How does a binder grip a surface where greasy side chains lie among charged ones? This site on bacterial dodecin mixes nonpolar patches with acids and bases, across β-strands and a neighboring helix. Covering the patches releases water, but covering a charge is costly unless it finds a partner. Our binder is a nanobody, numbered sequentially along its chain, as is the target.

Target sequence: MSVLKVVEIMGNSKESFEDAVNNIVKETSKTVRNIKSVYVKDMQVCVKNNQISEYRVNAKVTFGIDGE

Starting nanobody: QVQLQESGGGTVQPGGSLKLSCSAAPERLSSFKTVGWFRQAPGQEREFVAGILWDIGATYYADSVKGRFTISRDNAMNAVYLQMNSVKAEDTAVYYCAARNVYTLRMSEDDVDYWGQGTQVTVSS

In silico complex, binder last:
Amino acid sequence: MSVLKVVEIMGNSKESFEDAVNNIVKETSKTVRNIKSVYVKDMQVCVKNNQISEYRVNAKVTFGIDGE
Amino acid sequence: QVQLQESGGGTVQPGGSLKLSCSAAPERLSSFKTVGWFRQAPGQEREFVAGILWDIGATYYADSVKGRFTISRDNAMNAVYLQMNSVKAEDTAVYYCAARNVYTLRMSEDDVDYWGQGTQVTVSS
């Protein structure tokens, strides 16, 4: 029986929502193994001078725990 | 009321190293989801430097410091550290510890729940 953990993480990108999701996976995977899924809860953009300045994703990351 | 306290600031030569630390009271740093560092140079807006997602251990860095600065945490010492290596004149700033109750890879200034008082870092020859 494996144990799964879910954490909620906000990620961002100057390029796109897709890149923001990729950044969540990429940066989380440096310290967390066995990422199983990323459920995107919310998408929003930051606006500066009436221009999009940042893409934000709030996501639930599910990963397996190895017992360490 | 939560107070964040920075230490370790000072003067360092270009190319040198300096280690900053941050602790919290009365709550411990481990009670926050994200802890990180911002800096403010004279005449500039406060900018994100680095952050760590406490329980997860994930870290995120501003492009300007990536590969040179390392953020780490030590629960036993109730501390977050910023190891500054290969420092440049552009790193001269007041450095602020920041904490948030949401896991956030790159915090913006408006995201921060608690700020420290700041510690001066000066890079000079």
């Amino acid at each position: 029986m494996s144990v799964l953990k879910v954490v909620e993480i906000m990620g961002n990108s100057k390029e796109s929502f897709e890149d923001a999701v990729n950044n969540i996976v990429k940066e989380t995977s440096k310290t967390v193994r066995n990422i199983k899924s990323v459920y995107v809860k919310d998408m929003q953009v930051c606006v500066k001078n009436n221009q999009i300045s940042e893409y934000r994703v709030n996501a639930k990351v599910t990963f397996g725990i190895d017992g360490e | 009321q939560v107070q964040l306290q920075e230490s370790g600031g000072g003067t360092v030569q270009p190319g040198g190293s300096l280690k900053l630390s941050c602790s919290a009271a009365p709550e411990r740093l481990s009670s926050f989801k994200t802890v990180g560092w911002f800096r403010q140079a004279p005449g500039q807006e406060r900018e994100f430097v680095a952050g760590i997602l406490w329980d997860i251990g994930a870290t995120y860095y501003a492009d300007s410091v990536k590969g040179r600065f390392t953020i780490s945490r030590d629960n036993a010492m109730n501390a977050v550290y910023l190891q500054m290596n290969s420092v440049k004149a552009e790193d001269t700033a007041v450095y602020y510890c920041a904490a948030r109750n949401v896991y956030t890879l790159r915090m913006s200034e408006d995201d921060v729940d608690y700020w420290g008082q700041g510690t001066q870092v000066t890079v000079s020859s």

All structures and binding effects here are model predictions, and experiments might disagree.

At the start, the binder's CDR2 loop rests on target V7, I9, E27 and T31. Its CDR3 loop makes backbone hydrogen bonds to target M10 and N12 and a salt bridge to target R56. Each step makes substitutions in the best design so far, the reference.

What happens if we make Y60H in CDR2 and Y103K in CDR3?

Prediction: The variant is a poorer predicted binder. In the reference, Y60 lies against target E27, while Y103 covers target E8 and I9 and pairs its backbone with M10. Losing both tyrosines may cost packing, but the variant has no reliable pose in which to check.

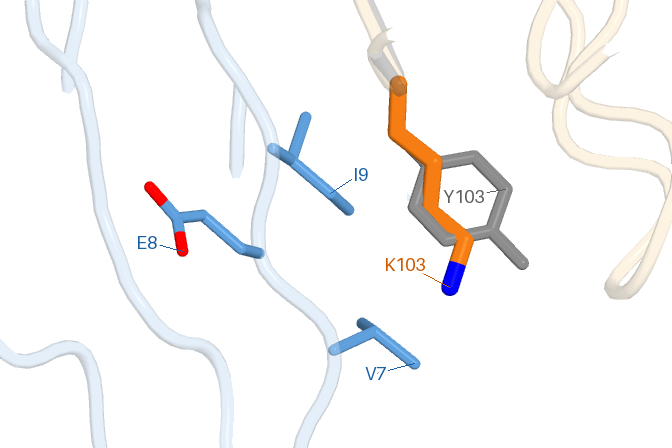
Y103K beside target V7, E8 and I9, with the old side chain gray, the new one orange and the target blue. Each close-up shows one of several predicted models, with close polar atoms joined by dashes; some don't hold up in repeat predictions, and the text doesn't count them.

How do L53F in CDR2 and R100K in CDR3 fare?

Prediction: The modelled interaction gets weaker. L53 sits against target I9, and R100 only grazes target M10. A rigid phenyl ring might fit poorly where leucine does, though without a trustworthy pose we cannot blame either substitution.

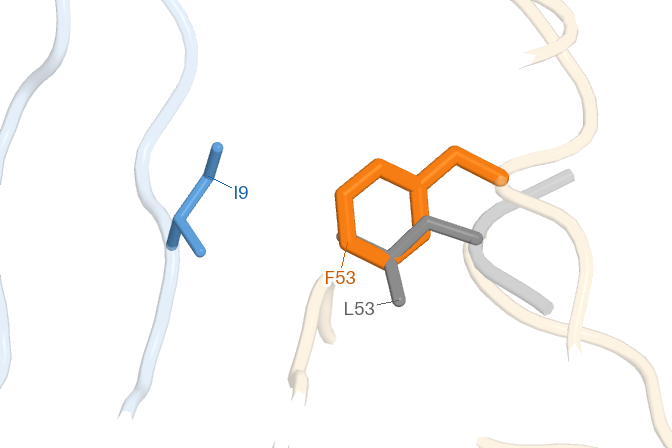
L53F next to target I9.

Suppose we combine G57Y in CDR2 with Y103F?

Prediction: The pair is computed to be unfavorable. G57 just brushes target T31, and tyrosine adds considerable bulk there, whereas phenylalanine at 103 removes only a hydroxyl. Crowding at 57 is plausible, but the binder's placement is too uncertain to confirm it.

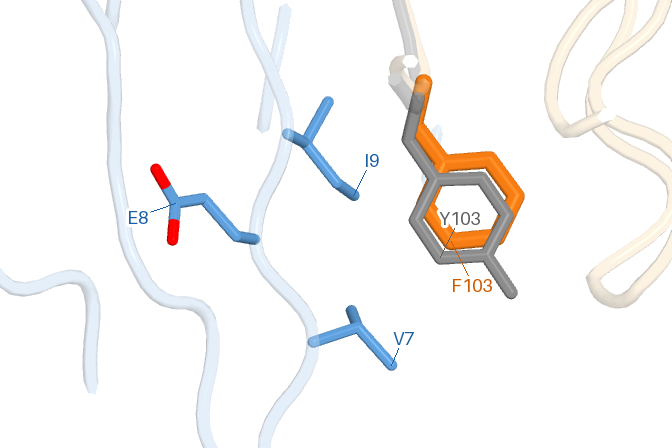
Y103F with target V7, E8 and I9.

What does G57A do on its own?

Prediction: Modelled binding is essentially unchanged, and the reference stays. Alanine skims target T31 just as glycine does, while binder I56 trades target I9 for V32. A methyl group appears to fit without adding anything useful.

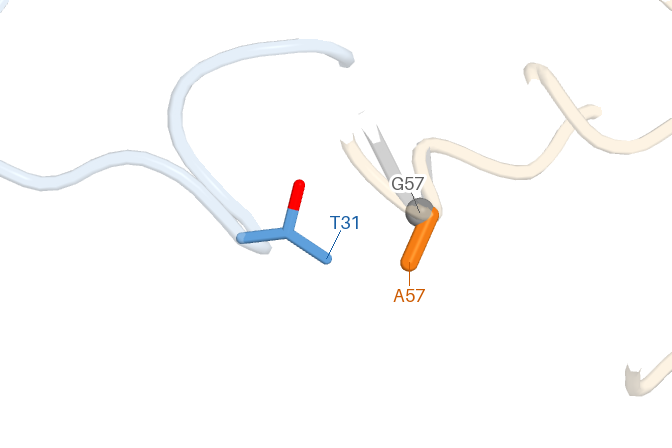
G57A near target T31.

What about V102D and T104R, both in CDR3?

Prediction: Predicted binding is weaker. V102 has no lasting contact with the target, while T104 rests on target M10. New charges in a loop that lies along nonpolar residues may be costly, although no dependable pose emerges to show this.

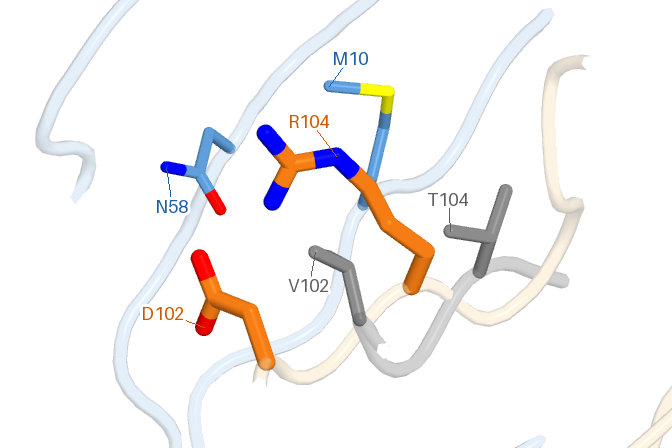
T104R and V102D with target M10 and N58.

Where do L105Y and D111L take us?

Prediction: The modelled interface improves greatly. L105 leans on target I24 and E27; tyrosine packs against I9, E27 and T28 and hydrogen-bonds to both the side chain and backbone of T28. A ring tipped with a hydroxyl seems suited to this partly polar spot between strand and helix.

L111 gives up the salt bridge with target R56 and packs against that arginine instead, while binder D110 takes over the bridge. Binder L53 loses I9, and I56 loses its hydrogen bond to T31. The substitutions share the credit, and both enter the reference.

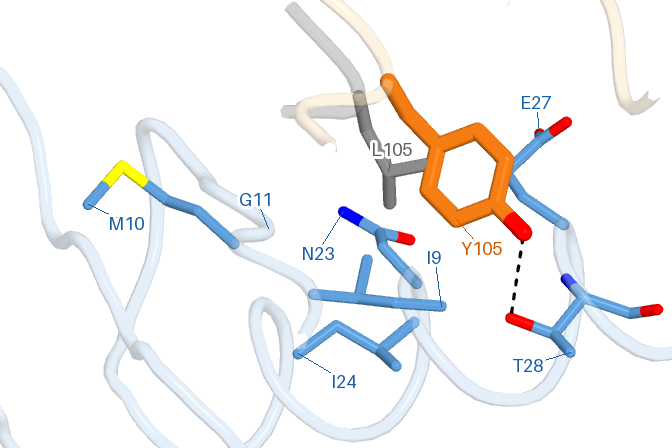
L105Y among target I9, M10, I24, E27 and T28.

With those in place, what do Y103M and D113K do?

Prediction: This variant is a better predicted binder, and both substitutions carry forward. Position 103 moves from target E8 and I9 to V7 and I9, keeping its backbone pairing with M10. Flexible, nonpolar methionine plausibly suits that greasy pair. Binder I56 shifts from I9 to V32, and Y105 gains a backbone hydrogen bond to target N12. Position 113 makes no steady contact before or after, so its share is unknown.

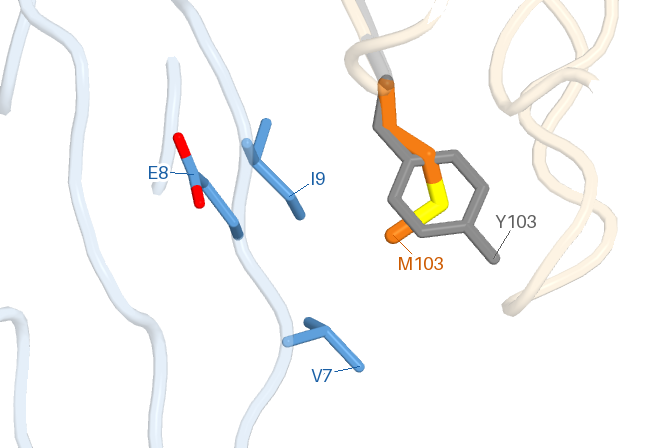
Y103M against target V7, E8 and I9.

What follows from D55P in CDR2 and S108G in CDR3?

Prediction: The modelled interaction gets much weaker. Proline, like aspartate, hardly reaches target K5, while glycine lacks the hydroxyl that S108 offers target R56. Binder Y60 leaves E27, Y105 loses the backbone pairing it has with M10 in the reference, and binder R106 nears the like-charged R56. Restricting one loop while loosening another may unsettle the fit.

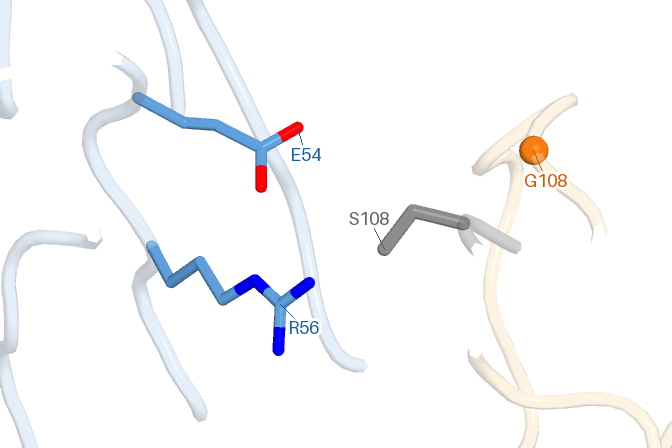
S108G near target E54 and R56.

And if D55E comes with Y60F?

Prediction: The combination is computed to be strongly unfavorable. The longer glutamate packs on target K5 and V7 and forms a salt bridge with K5, but F60 no longer holds target E27. Binder Y105 also loses its backbone bonds to M10 and N12. A new salt bridge evidently need not make up for losses elsewhere.

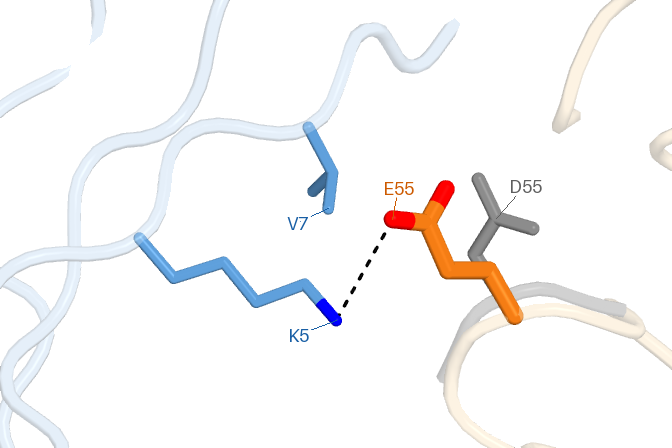
D55E with target K5 and V7.

How does the interface respond to D55N and Y60H?

Prediction: Predicted binding is far weaker. Asparagine removes the negative charge near target K5, and histidine replaces the tyrosine lying on target E27. No convincing pose results, so contacts cannot explain the drop, though this is another loss involving Y60.

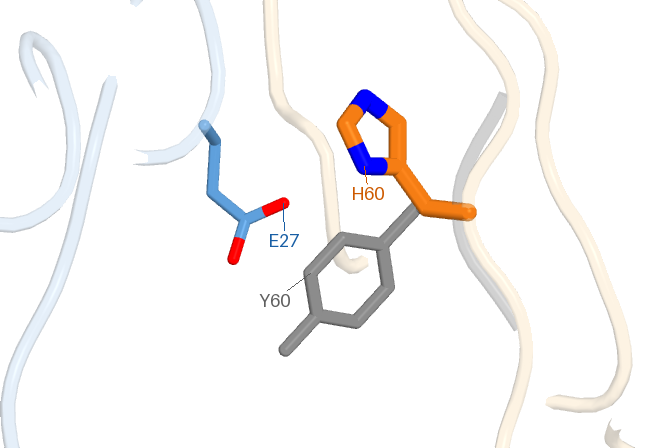
Y60H near target E27, with the variant overlaid on the earlier design's pose.

What should we expect from Y105N and L111I?

Prediction: The modelled interface deteriorates sharply, leaving no credible pose. Y105 spans target I9, E27 and T28, and asparagine is probably too short to do the same. Isoleucine also changes the shape of the side chain resting on target M10 and R56, so either substitution may contribute.

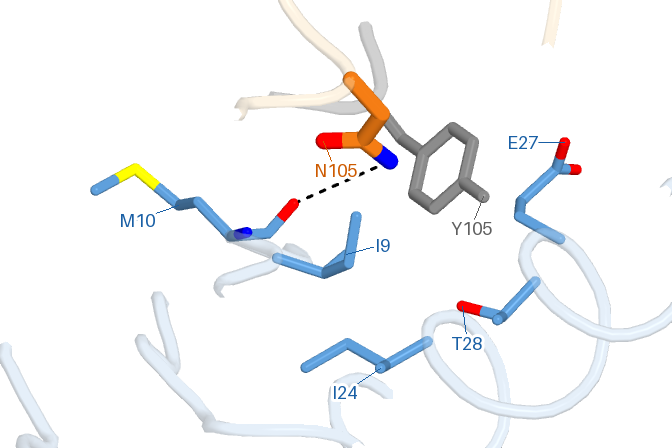
Y105N amid target I9, M10, I24, E27 and T28.

What is the effect of Y60D together with L111S?

Prediction: We get a much poorer predicted binder. D60 loses contact with target E27, whose negative charge would tend to repel it. Where L111 covers target M10 and R56, serine scarcely touches R56. Both substitutions remove packing surface, which likely explains the loss.

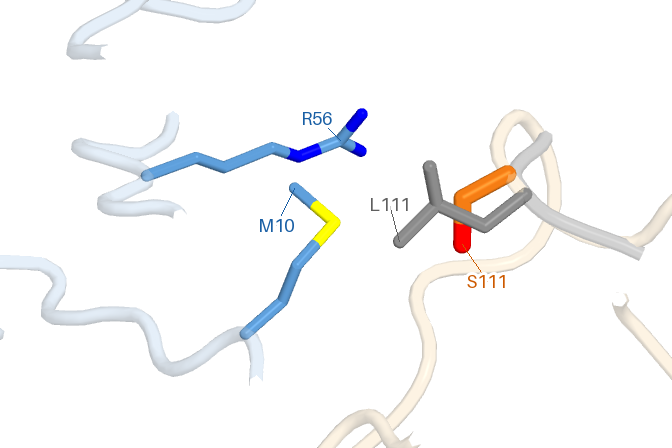
L111S beside target M10 and R56.

Now M103R alone: which way does it go?

Prediction: Predicted binding is much weaker. Arginine keeps methionine's contacts with target V7, I9 and M10, and adds packing on E8 and a hydrogen bond to its backbone. Yet binder I56 loses V7 and V32, and Y105 loses its backbone pairing with M10. A long, charged side chain seems to disturb its neighbors on this nonpolar patch.

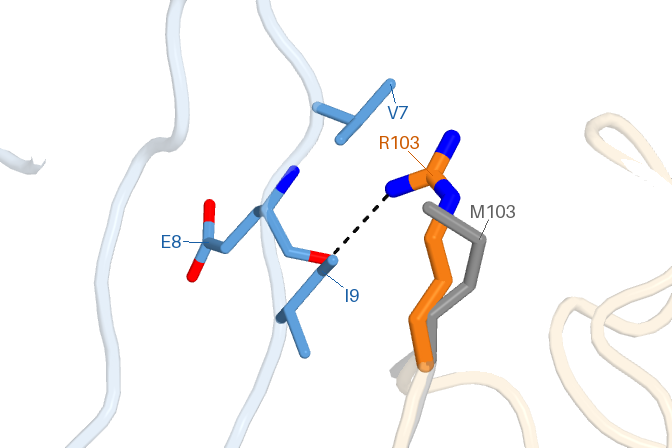
M103R over target V7, E8 and I9.

What does D55E do by itself?

Prediction: The modelled interaction stays about the same, and the reference keeps D55. Glutamate only grazes target K5 and V7, with no salt bridge. This suggests that the earlier loss with D55E and Y60F comes from removing the tyrosine's hydroxyl, or from the combination.

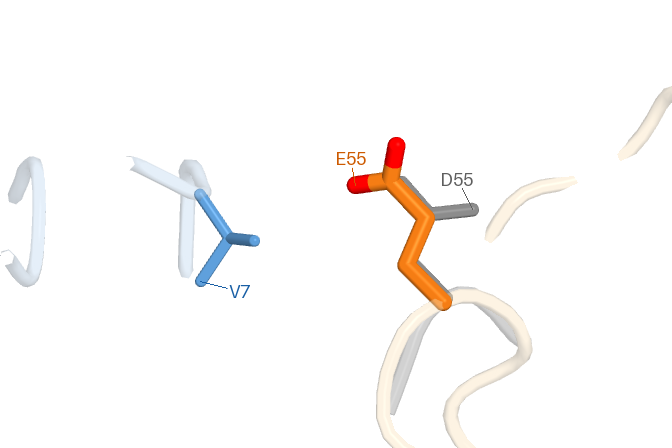
D55E near target V7.

How about N101D in CDR3?

Prediction: The modelled interaction gets stronger, and D101 joins the reference. Neither residue holds a steady target contact, so the effect appears indirect. Binder E45, in the framework, gains a salt bridge with target K48, and S108 gains a hydrogen bond to target E54. The new charge may adjust the loop, but the contacts do not show how.

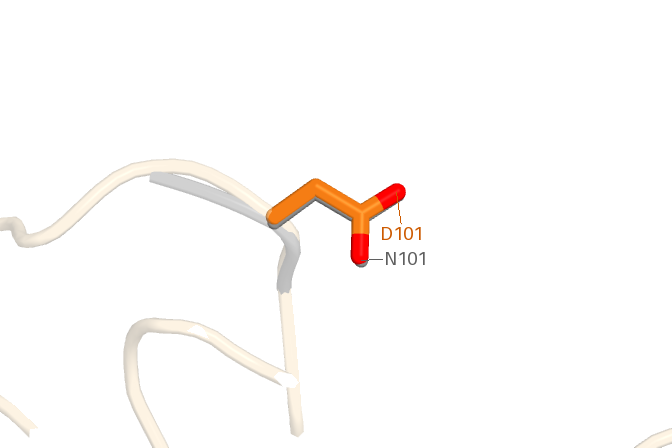
N101D, with no target residue close enough to be drawn.

What comes of D55S with S108T?

Prediction: These substitutions are computed to be highly unfavorable. S108 now hydrogen-bonds to target E54 and R56; threonine keeps a hydroxyl but adds a methyl that might crowd them. Serine at 55 removes the charge near target K5. With the pose unresolved, we cannot separate these possibilities.

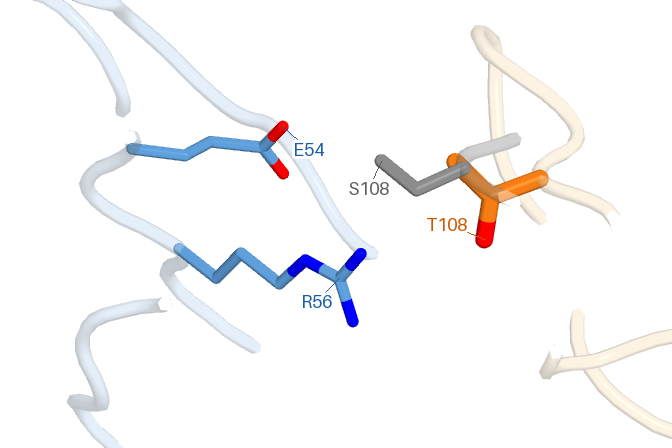
S108T between target E54 and R56.

What do we get from Y105R and R106M?

Prediction: The modelled interface deteriorates markedly. R105 forms a salt bridge with target E27, but approaches the like-charged K30 and gives up tyrosine's contacts with I9, M10, N12 and T28. M106 packs on target M10 and R56 and escapes the repulsion from K14, yet loses arginine's hydrogen bonds to N12 and salt bridge with E54. The new contacts seem a poor exchange for that network.

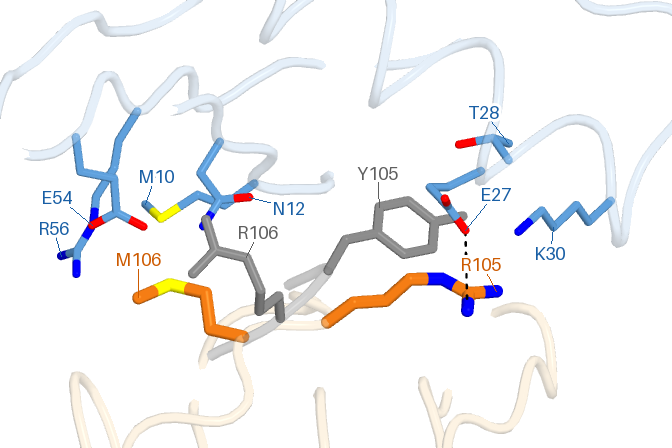
Y105R and R106M with target M10, N12, E27, T28, K30, E54 and R56.

The best design overall carries N101D, Y103M, L105Y, D111L and D113K. It is a far better predicted binder than the start, with a confidently modelled interface.

Final nanobody: QVQLQESGGGTVQPGGSLKLSCSAAPERLSSFKTVGWFRQAPGQEREFVAGILWDIGATYYADSVKGRFTISRDNAMNAVYLQMNSVKAEDTAVYYCAARDVMTYRMSEDLVKYWGQGTQVTVSS

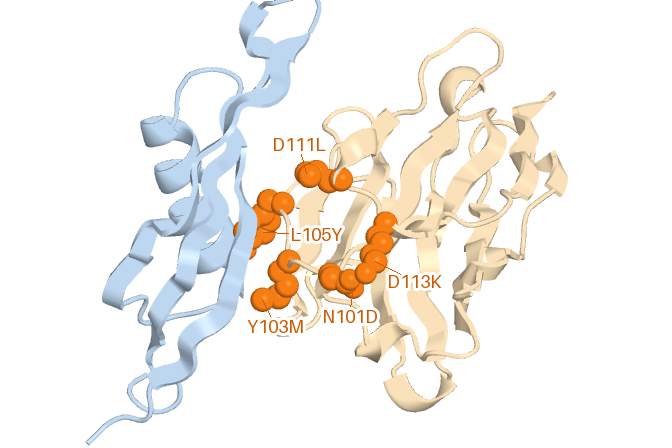
The final complex, with the target pale blue, the binder pale orange and the side chains that differ from the start as orange spheres.

So what does this target want? The predictions favor a CDR3 whose backbone bonds to target M10 and N12, with methionine at 103 covering V7 and I9, and tyrosine at 105 reaching across to E27 and T28. Around target E54 and R56, they favor arginine at 106, a small hydroxyl at 108, an acid at 110 and leucine at 111. In CDR2, I56 covers target V7 and V32, and Y60 rests on E27. Away from the contacts, aspartate is favored at 101. Much of this evidence comes from paired substitutions, so individual roles remain inferences.

The predictions argue against a positive charge at 103, against replacing Y60 or Y105, and against stripping away the side chains that meet target E54 and R56. Above all, they discourage gaining a salt bridge or hydrogen bond at the expense of the packing and backbone pairing along the target's strand.